The target is the ribonuclease P protein component.

Target sequence: MRKEGLPRREILKRGKDFNHILMEGLWEKGDYFVIYYTWADDKKIGFAASRKINTKVKRNRAKRLMREVYRKNRDLLPEGHYVFMALPQILEADFEELIRSFESLSARIRKRKENGKNGS

Starting binder: ELTQEEFRKLMKKEMEEIFPGSEEEREAGAYYIAVAIELGVKTEKQVEAFAKKVEEGGEEAVEEFREFKADN

The two are predicted to dock like this:
């Protein structure tokens, strides 16, 4: 049994799908991270750190923070494929600020899905 | 304000004008599109200003753009 970890079937493998989401997908930018996404019938997620975060230790910490935020709030996102890009400011944010940001961005994503008009 | 599709189309056009032709130049263009998204560029006027900064001095000029946006 996974101890509060992410389901393995949800993990987006690096490769063409990951790059497609970053290069062609929709996005919602917050102060601490960007959520890139495409609509899909299942949920796949991946984590990245901005190139502005320039040490391996900081990049790993930023991705871990982003993963923790997602884990606690995953039900807020509709089905789709997502890449969460951590920005440098994530390293100085209170965790509560990260949660509020995720809630705000998720609400924008849900509203876009309800409106039904994504670029074809 | 641009839709996200219009934003990507305009950014790709601007980056292709700065970095025409090769695979390495397409990769540079894609990088700066990602940077623009991370900086919150979203209007046609902001795209034009961002592209001008990229053309003038690349990453150093874009860092000045980032600092201006962060202060506002």
């Amino acid at each position: 049994m996974r101890k509060e970890g992410l389901p393995r079937r949800e993990i987006l493998k690096r490769g063409k799908d990951f790059n497609h989401i970053l290069m062609e997908g929709l996005w919602e930018k917050g102060d601490y991270f960007v959520i890139y996404y495409t609509w899909a019938d299942d949920k796949k997620i991946g984590f990245a750190a901005s190139r502005k975060i320039n040490t391996k230790v900081k990049r790993n910490r930023a991705k871990r923070l982003m993963r923790e935020v997602y884990r606690k709030n995953r039900d807020l996102l509709p089905e789709g494929h997502y890449v969460f890009m951590a920005l440098p400011q994530i390293l100085e944010a209170d965790f509560e600020e990260l949660i509020r940001s995720f809630e705000s961005l998720s609400a924008r994503i849900r509203k876009r899905k309800e409106n039904g008009k994504n670029g074809s | 304000e641009l839709t996200q599709e219009e934003f990507r189309k305009l950014m790709k056009k601007e980056m292709e004008e700065i970095f025409p032709g090769s695979e390495e130049e397409r990769e540079a263009g894609a990088y700066y599109i990602a940077v623009a998204i991370e900086l919150g560029v979203k209007t046609e006027k902001q795209v034009e200003a961002f592209a001008k900064k990229v053309e003038e001095g690349g990453e150093e000029a874009v860092e000045e753009f980032r600092e201006f946006k962060a202060d506002n």

All structures here are predicted, and every verdict on binding is computed from their interfaces rather than measured.

What does Q4E/Y31K/I37G do to the starting binder?

Prediction: It is severely damaging. In the starting design, binder Gln4 hydrogen-bonds to the backbone of target Trp27, Tyr31 rests against target Arg51, and Ile37 covers target Trp27 and Tyr36. The mutant cannot be placed reliably on the target. Glycine removes a hydrophobic side chain and may loosen helix 2, but any of the three mutations could contribute. The starting design remains the running best.

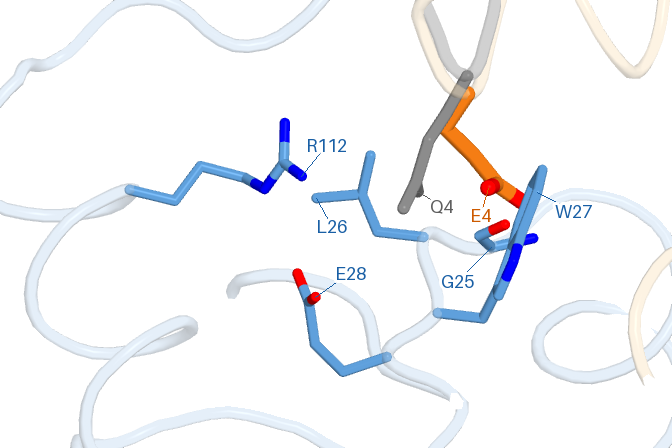
Q4E, overlaid on the earlier pose near target Leu26 and Trp27, with the old side chain gray, the new one orange and target residues blue. The close-ups each come from a single predicted structure, whose polar contacts are dashed; only those that persist from model to model count as bonds in the text.

How does A34M, in binder helix 2, fare?

Prediction: The mutation is advantageous and gives a new running best. Alanine hardly reaches target Tyr36, whereas methionine lies against target Leu22, Tyr36 and Met85, and its backbone hydrogen-bonds to Tyr36. The longer side chain probably fills a hydrophobic patch. The binder also shifts, bringing its Glu67 and Phe68 against target Arg51.

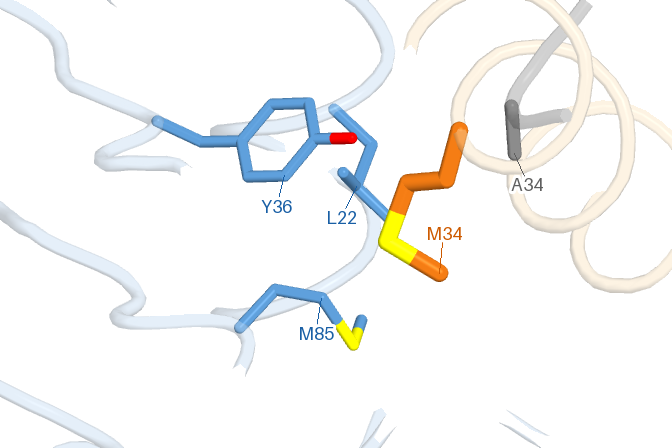
A34M with target Leu22, Tyr36 and Met85.

What follows from D71E in binder helix 4?

Prediction: It is tolerated, with no clear change, and is not kept. Either acid forms a salt bridge with target Arg59 and a backbone hydrogen bond to target Lys63, so the extra length seems to add little here.

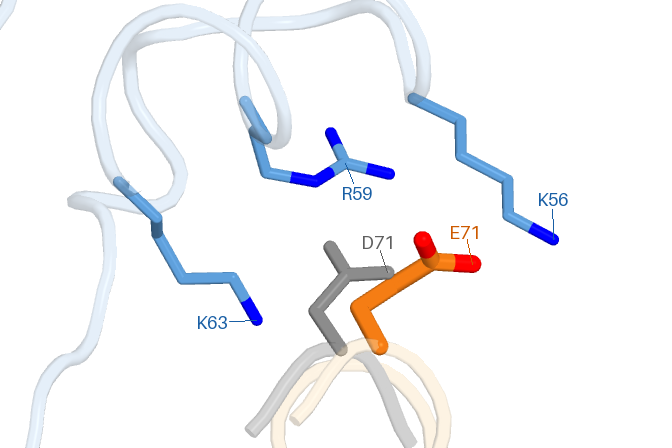
D71E near target Lys56, Arg59 and Lys63.

What if M34F puts a ring at binder position 34?

Prediction: This is damaging, and Met34 stays. Phenylalanine keeps target Leu22 and Tyr36 but touches Met23 in place of Met85. The binder moves, and its Glu67 and Phe68 lose target Arg51. A flexible chain appears to fit this patch better than a rigid ring.

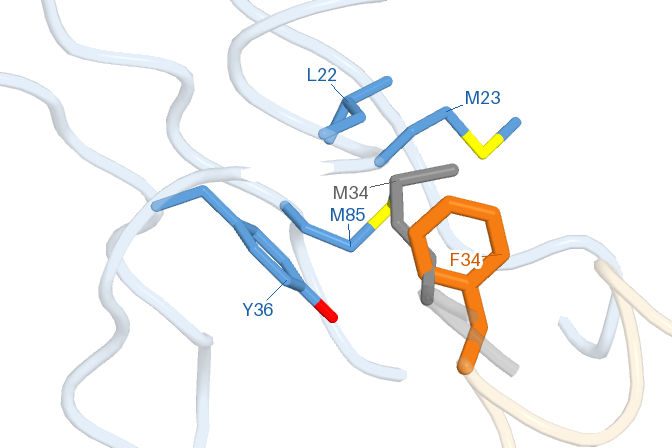
M34F among target Leu22, Met23, Tyr36 and Met85.

How does I33M/I37V/N72Q compare with the running best?

Prediction: The combination is advantageous, and all three mutations carry forward. Binder Met33 settles against target Met23, which isoleucine only grazed, while the smaller Val37 still covers target Trp27 and Tyr36. Binder residue 72 stays at the fringe of the interface. Better hydrophobic contact from Met33 is a plausible cause, though it is not tested alone.

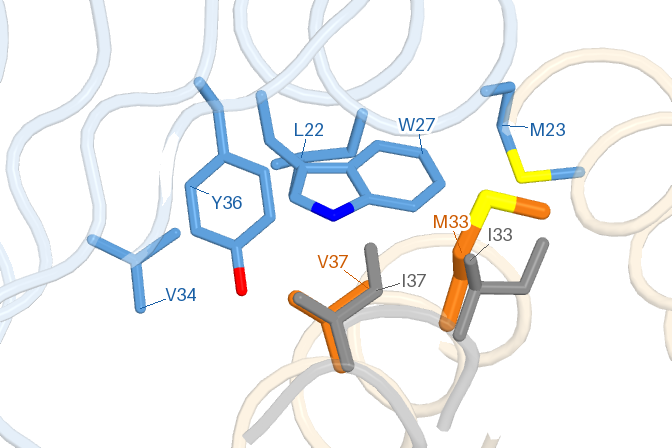
I37V and I33M with target Met23, Trp27 and Tyr36.

What is the effect of G40D/E55K/D71E?

Prediction: This mutant is advantageous and becomes the running best. Asp40, in a binder loop, makes a salt bridge with target Lys29, which glycine scarcely touched. Binder Glu71 now pairs with target Arg51 as well as Arg59, and position 55 has no lasting contact before or after. Since D71E alone made little difference earlier, Asp40 is a likely contributor, but the mutations may work together.

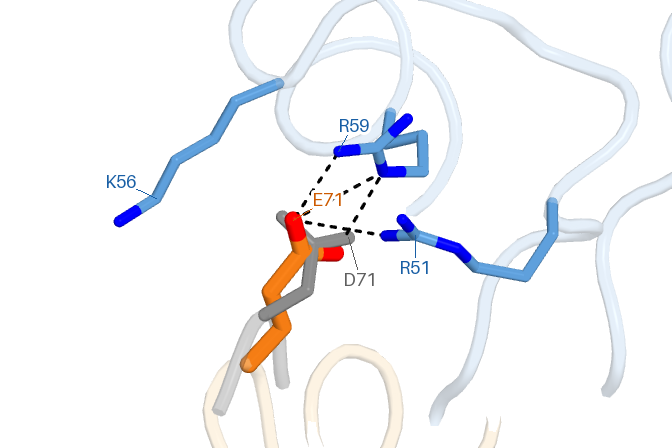
D71E with target Arg51, Lys56 and Arg59.

What happens with G58Y in binder helix 4?

Prediction: It is advantageous, and Tyr58 joins the running best. Neither residue holds a contact with the target, so direct contacts do not explain the result. Replacing glycine may steady the helix. Elsewhere, binder Arg8 and Gln72 gain hydrogen bonds to the backbones of target Glu24 and Phe47 respectively, and binder Glu38 reaches target Met85.

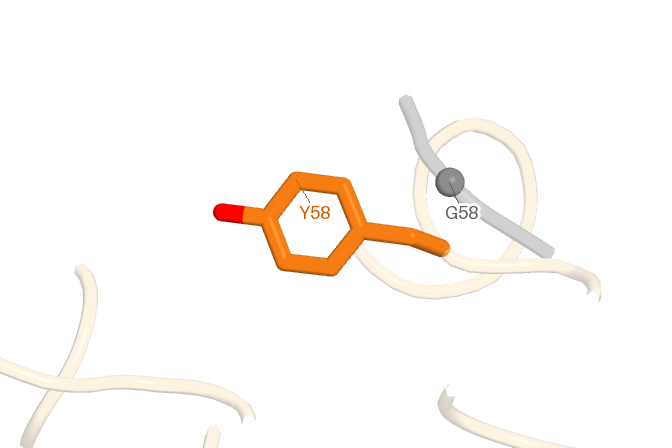
G58Y, with no target residue near enough to draw.

How does the binder respond to M33L/K53E/E67L?

Prediction: The set is damaging and is dropped. Binder Leu33 still meets target Met23, and position 53 makes no lasting contact. Binder Leu67 touches target Arg51 but cannot replace glutamate's salt bridge. That loss may matter, although binder Glu64 takes up a bridge to the same arginine. The backbone bonds to target Glu24 and Phe47 also disappear.

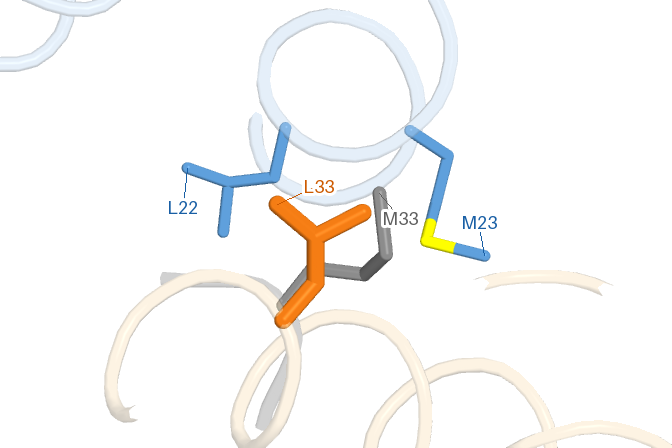
M33L beside target Leu22 and Met23.

Where does F7M/K12R/E27D leave the design?

Prediction: These mutations are damaging together, so the running best stands. Binder Met7 still touches target Trp27, Arg12 keeps the salt bridge with target Glu24, and Asp27 gains a hydrogen bond to target Asn19. These local contacts do not explain the decline. Possible causes are the missing aromatic ring at binder position 7 and the lost backbone bonds to target Glu24 and Phe47.

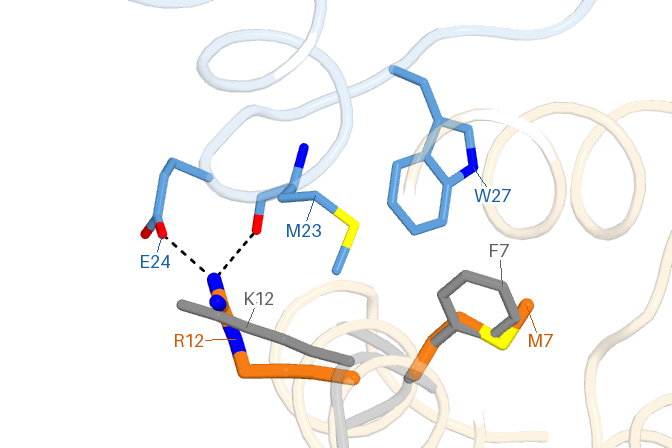
K12R and F7M with target Met23, Glu24 and Trp27.

What comes of Q4R/A30R/L39W?

Prediction: The mutant is strongly damaging and is set aside. Binder Arg4 keeps the bond to the target Trp27 backbone and pairs with target Glu28, but lies near the like charge of target Arg112. Binder Arg30 hydrogen-bonds to target Asn19, and Trp39 leans on target Lys52. Meanwhile binder Arg8 and Lys12 lose their packing against target Met23. Repulsion and a disturbed helix 1 may outweigh the additions.

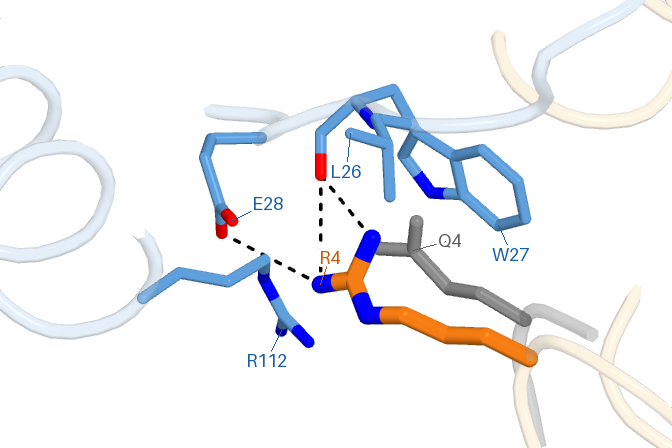
Q4R with target Trp27, Glu28 and Arg112.

How does M33R/E67F/F68R turn out?

Prediction: It is very damaging, and none of it is kept. Binder Arg33 adds hydrogen bonds to the target backbone around Met23, but Phe67 gives up the salt bridge with target Arg51, as does binder Glu71. Binder Arg68 loses phenylalanine's contacts with target Phe18 and Ala48 and sits near target Arg59. Making helix 4 more positive probably suits this basic surface poorly.

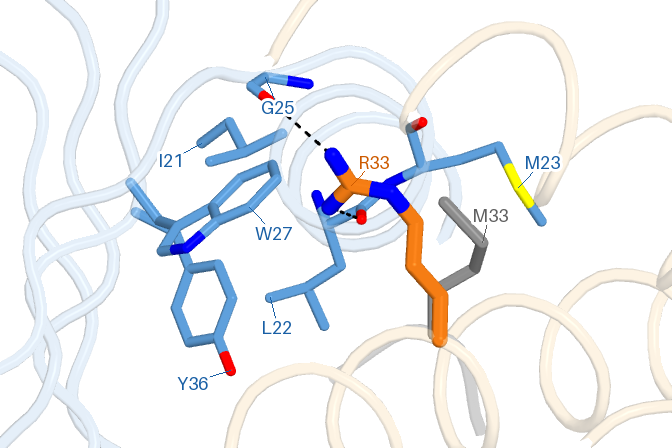
M33R near target Leu22, Met23, Gly25 and Trp27.

What about the aromatic substitutions Q4F/M34F/F68W?

Prediction: They are severely damaging as a group and are discarded. Binder Phe4 touches target Leu26 and Trp27 but lacks glutamine's hydrogen bond. Binder Phe34 retains methionine's contacts this time, though it was unfavorable alone. Binder Trp68 trades target Phe18 and Ala48 for Met85 and a bond to the Ala49 backbone. The cost cannot be assigned to one position.

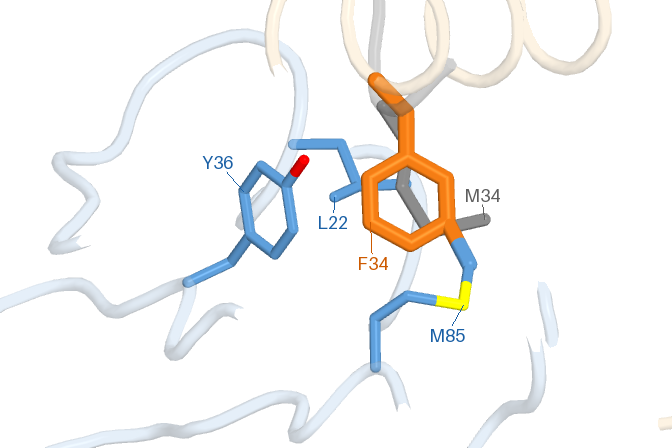
M34F with target Leu22, Tyr36 and Met85.

What does Q4I do by itself?

Prediction: This single mutation is strongly damaging, so Gln4 stays. Isoleucine lies against target Leu26 and Trp27, but its side chain cannot hydrogen-bond to the Trp27 backbone. Distant contacts with target Met85 and Phe47 go too. Glutamine's amide appears to anchor helix 1 to this target strand in a way that hydrophobic contact does not replace.

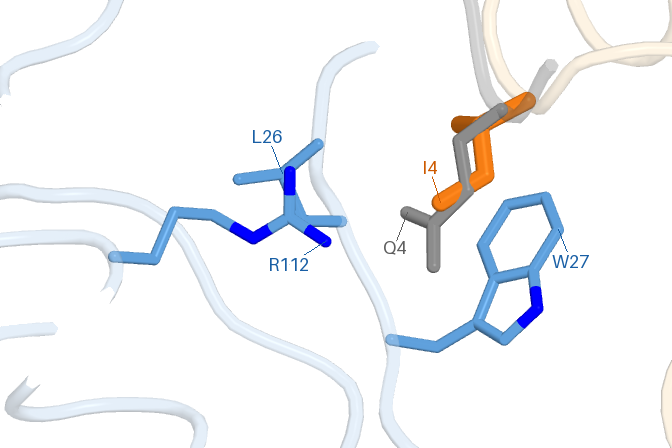
Q4I beside target Leu26, Trp27 and Arg112.

How does E64Q, which removes a charge from binder helix 4, fare?

Prediction: The change is tolerated, with essentially no effect, and the running best keeps Glu64. Glutamate touches target Arg51 without a salt bridge, and glutamine makes no persistent contact. With binder Glu67 and Glu71 already paired to that arginine, this contact seems dispensable.

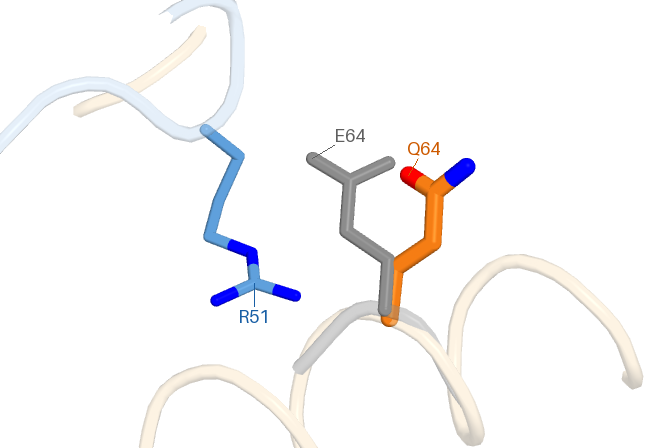
E64Q near target Arg51.

What results from M34V/V37I/E67W?

Prediction: The outcome is heavily damaging, and the mutant is dropped. Binder Val34 touches target Leu22 and Tyr36 but falls short of Met85. Binder Ile37 has the same partners as valine, and Trp67 lies on target Arg51 without the former salt bridge. Shorter reach at position 34 and the lost charge at 67 are both plausible causes.

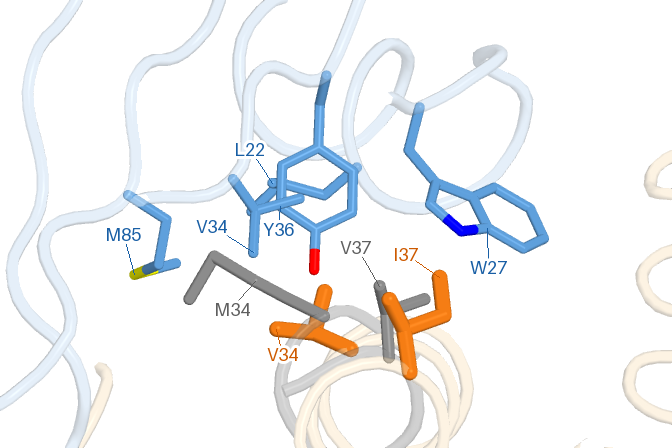
M34V and V37I with target Leu22, Trp27, Tyr36 and Met85.

What if the only mutation is Q4L?

Prediction: Leucine is damaging, though less so than isoleucine, and is not adopted. It too contacts target Leu26 and Trp27 while giving up the backbone hydrogen bond, and binder Gln72 loses its bond to target Phe47. The two single mutants support the inference that this site prefers a hydrogen-bonding side chain.

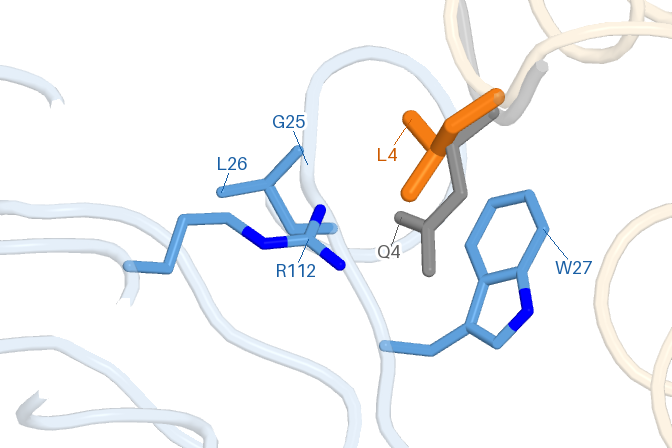
Q4L beside target Gly25, Leu26 and Trp27.

How does Q4M/V37D/Q72V compare?

Prediction: It is highly damaging and leaves the running best unchanged. Binder Met4 and Val72 lose the hydrogen bonds to the backbones of target Trp27 and Phe47. Binder Asp37 gains a salt bridge with target Lys29 and a hydrogen bond to target Tyr36, but Met34 loses its own bond to that tyrosine. Placing a charge against an aromatic patch may add a cost for shedding water.

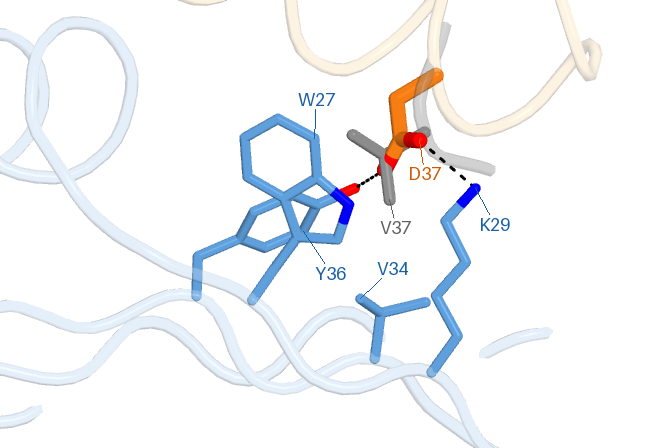
V37D with target Trp27, Lys29 and Tyr36.

What happens when V37I/E71D/Q72N restores three starting residues?

Prediction: The reversal is damaging and is not kept. Binder Ile37 still covers target Trp27 and Tyr36. Binder Asp71 bridges target Lys56 and Arg59 instead of Arg51 and Arg59, while Asn72 bonds to target Arg14 and Ala49 instead of Phe47. Contacts are largely exchanged, so they offer no clear explanation, though the longer side chains may reach more useful partners.

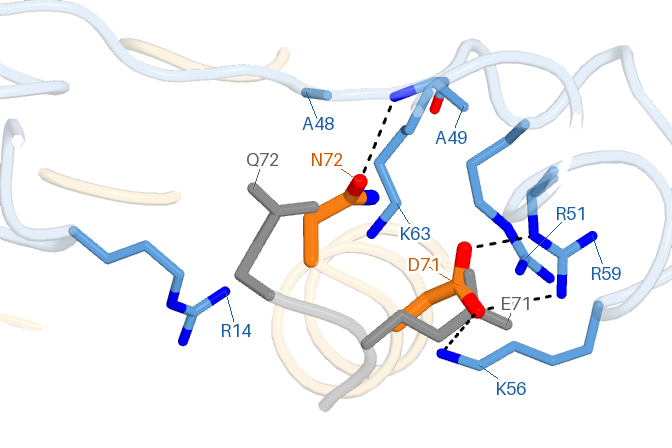
E71D and Q72N with target Arg14, Ala49, Arg51, Lys56 and Arg59.

What does E16Y/E38R/Q72K do?

Prediction: This mutant is severely damaging and is rejected. It has no reliable placement on the target, so only the old contacts can be read. Binder Glu16 has no regular partner, Glu38 hydrogen-bonds to target Ser50 and rests on Met85 and Leu87, and binder Gln72 bonds to the target Phe47 backbone. A more positive binder may be repelled by this arginine- and lysine-rich surface.

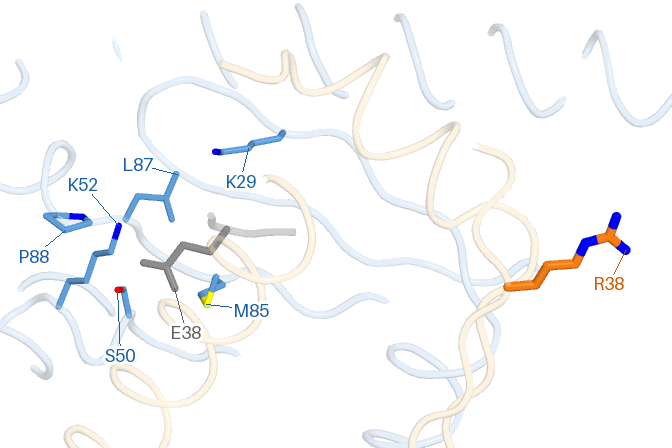
E38R, overlaid on the earlier pose near target Lys29, Ser50, Lys52, Met85 and Leu87.

The best design overall carries I33M/A34M/I37V/G40D/E55K/G58Y/D71E/N72Q. It is predicted to bind far better than the start, with a confidently modelled interface.

Final binder: ELTQEEFRKLMKKEMEEIFPGSEEEREAGAYYMMVAVELDVKTEKQVEAFAKKVKEGYEEAVEEFREFKAEQ

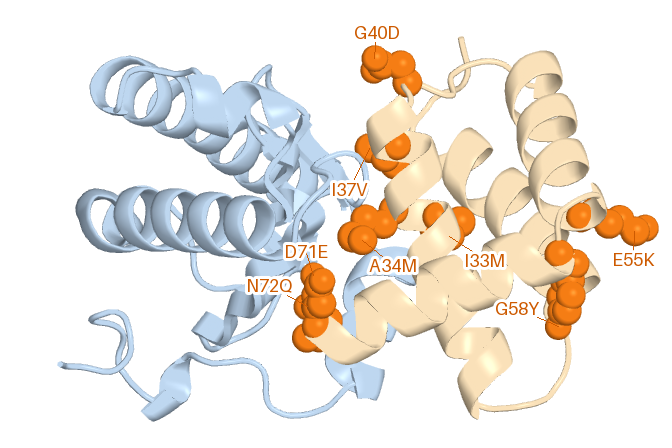
The final complex, with the target pale blue, the binder pale orange and side chains that differ from the start as orange spheres.

Against this target, the predictions favor a hydrophobic center flanked by backbone hydrogen bonds and salt bridges. In binder helix 1, they favor glutamine at position 4, bonded to the backbone of target Trp27. Binder Phe7 lies on the same tryptophan, while Arg8 and Lys12 engage target Met23 and Glu24.

In helix 2, the clearest preference is for a long, flexible methionine at position 34, spanning target Leu22, Tyr36 and Met85. Binder Met33 and Val37 extend the hydrophobic contact to target Met23 and Trp27, and binder Glu38 bonds to target Ser50, although these three are tested only in combinations.

Around that center, the favored designs offer acids to the target's basic residues: binder Asp40 to Lys29, Glu67 to Arg51, and Glu71 to Arg51 and Arg59. Binder Phe68 covers target Phe18 and Ala48, and Gln72 reaches the target Phe47 backbone. Support for these choices also comes from combined mutations. Away from the interface, tyrosine is favored over glycine at binder position 58.

The predictions disfavor hydrophobic replacements for binder Gln4, and either alanine or phenylalanine at position 34. With less certainty about the individual causes, they also disfavor glycine or a charge at 37, loss of the acid at 67, and new positive charges facing the target's arginines and lysines.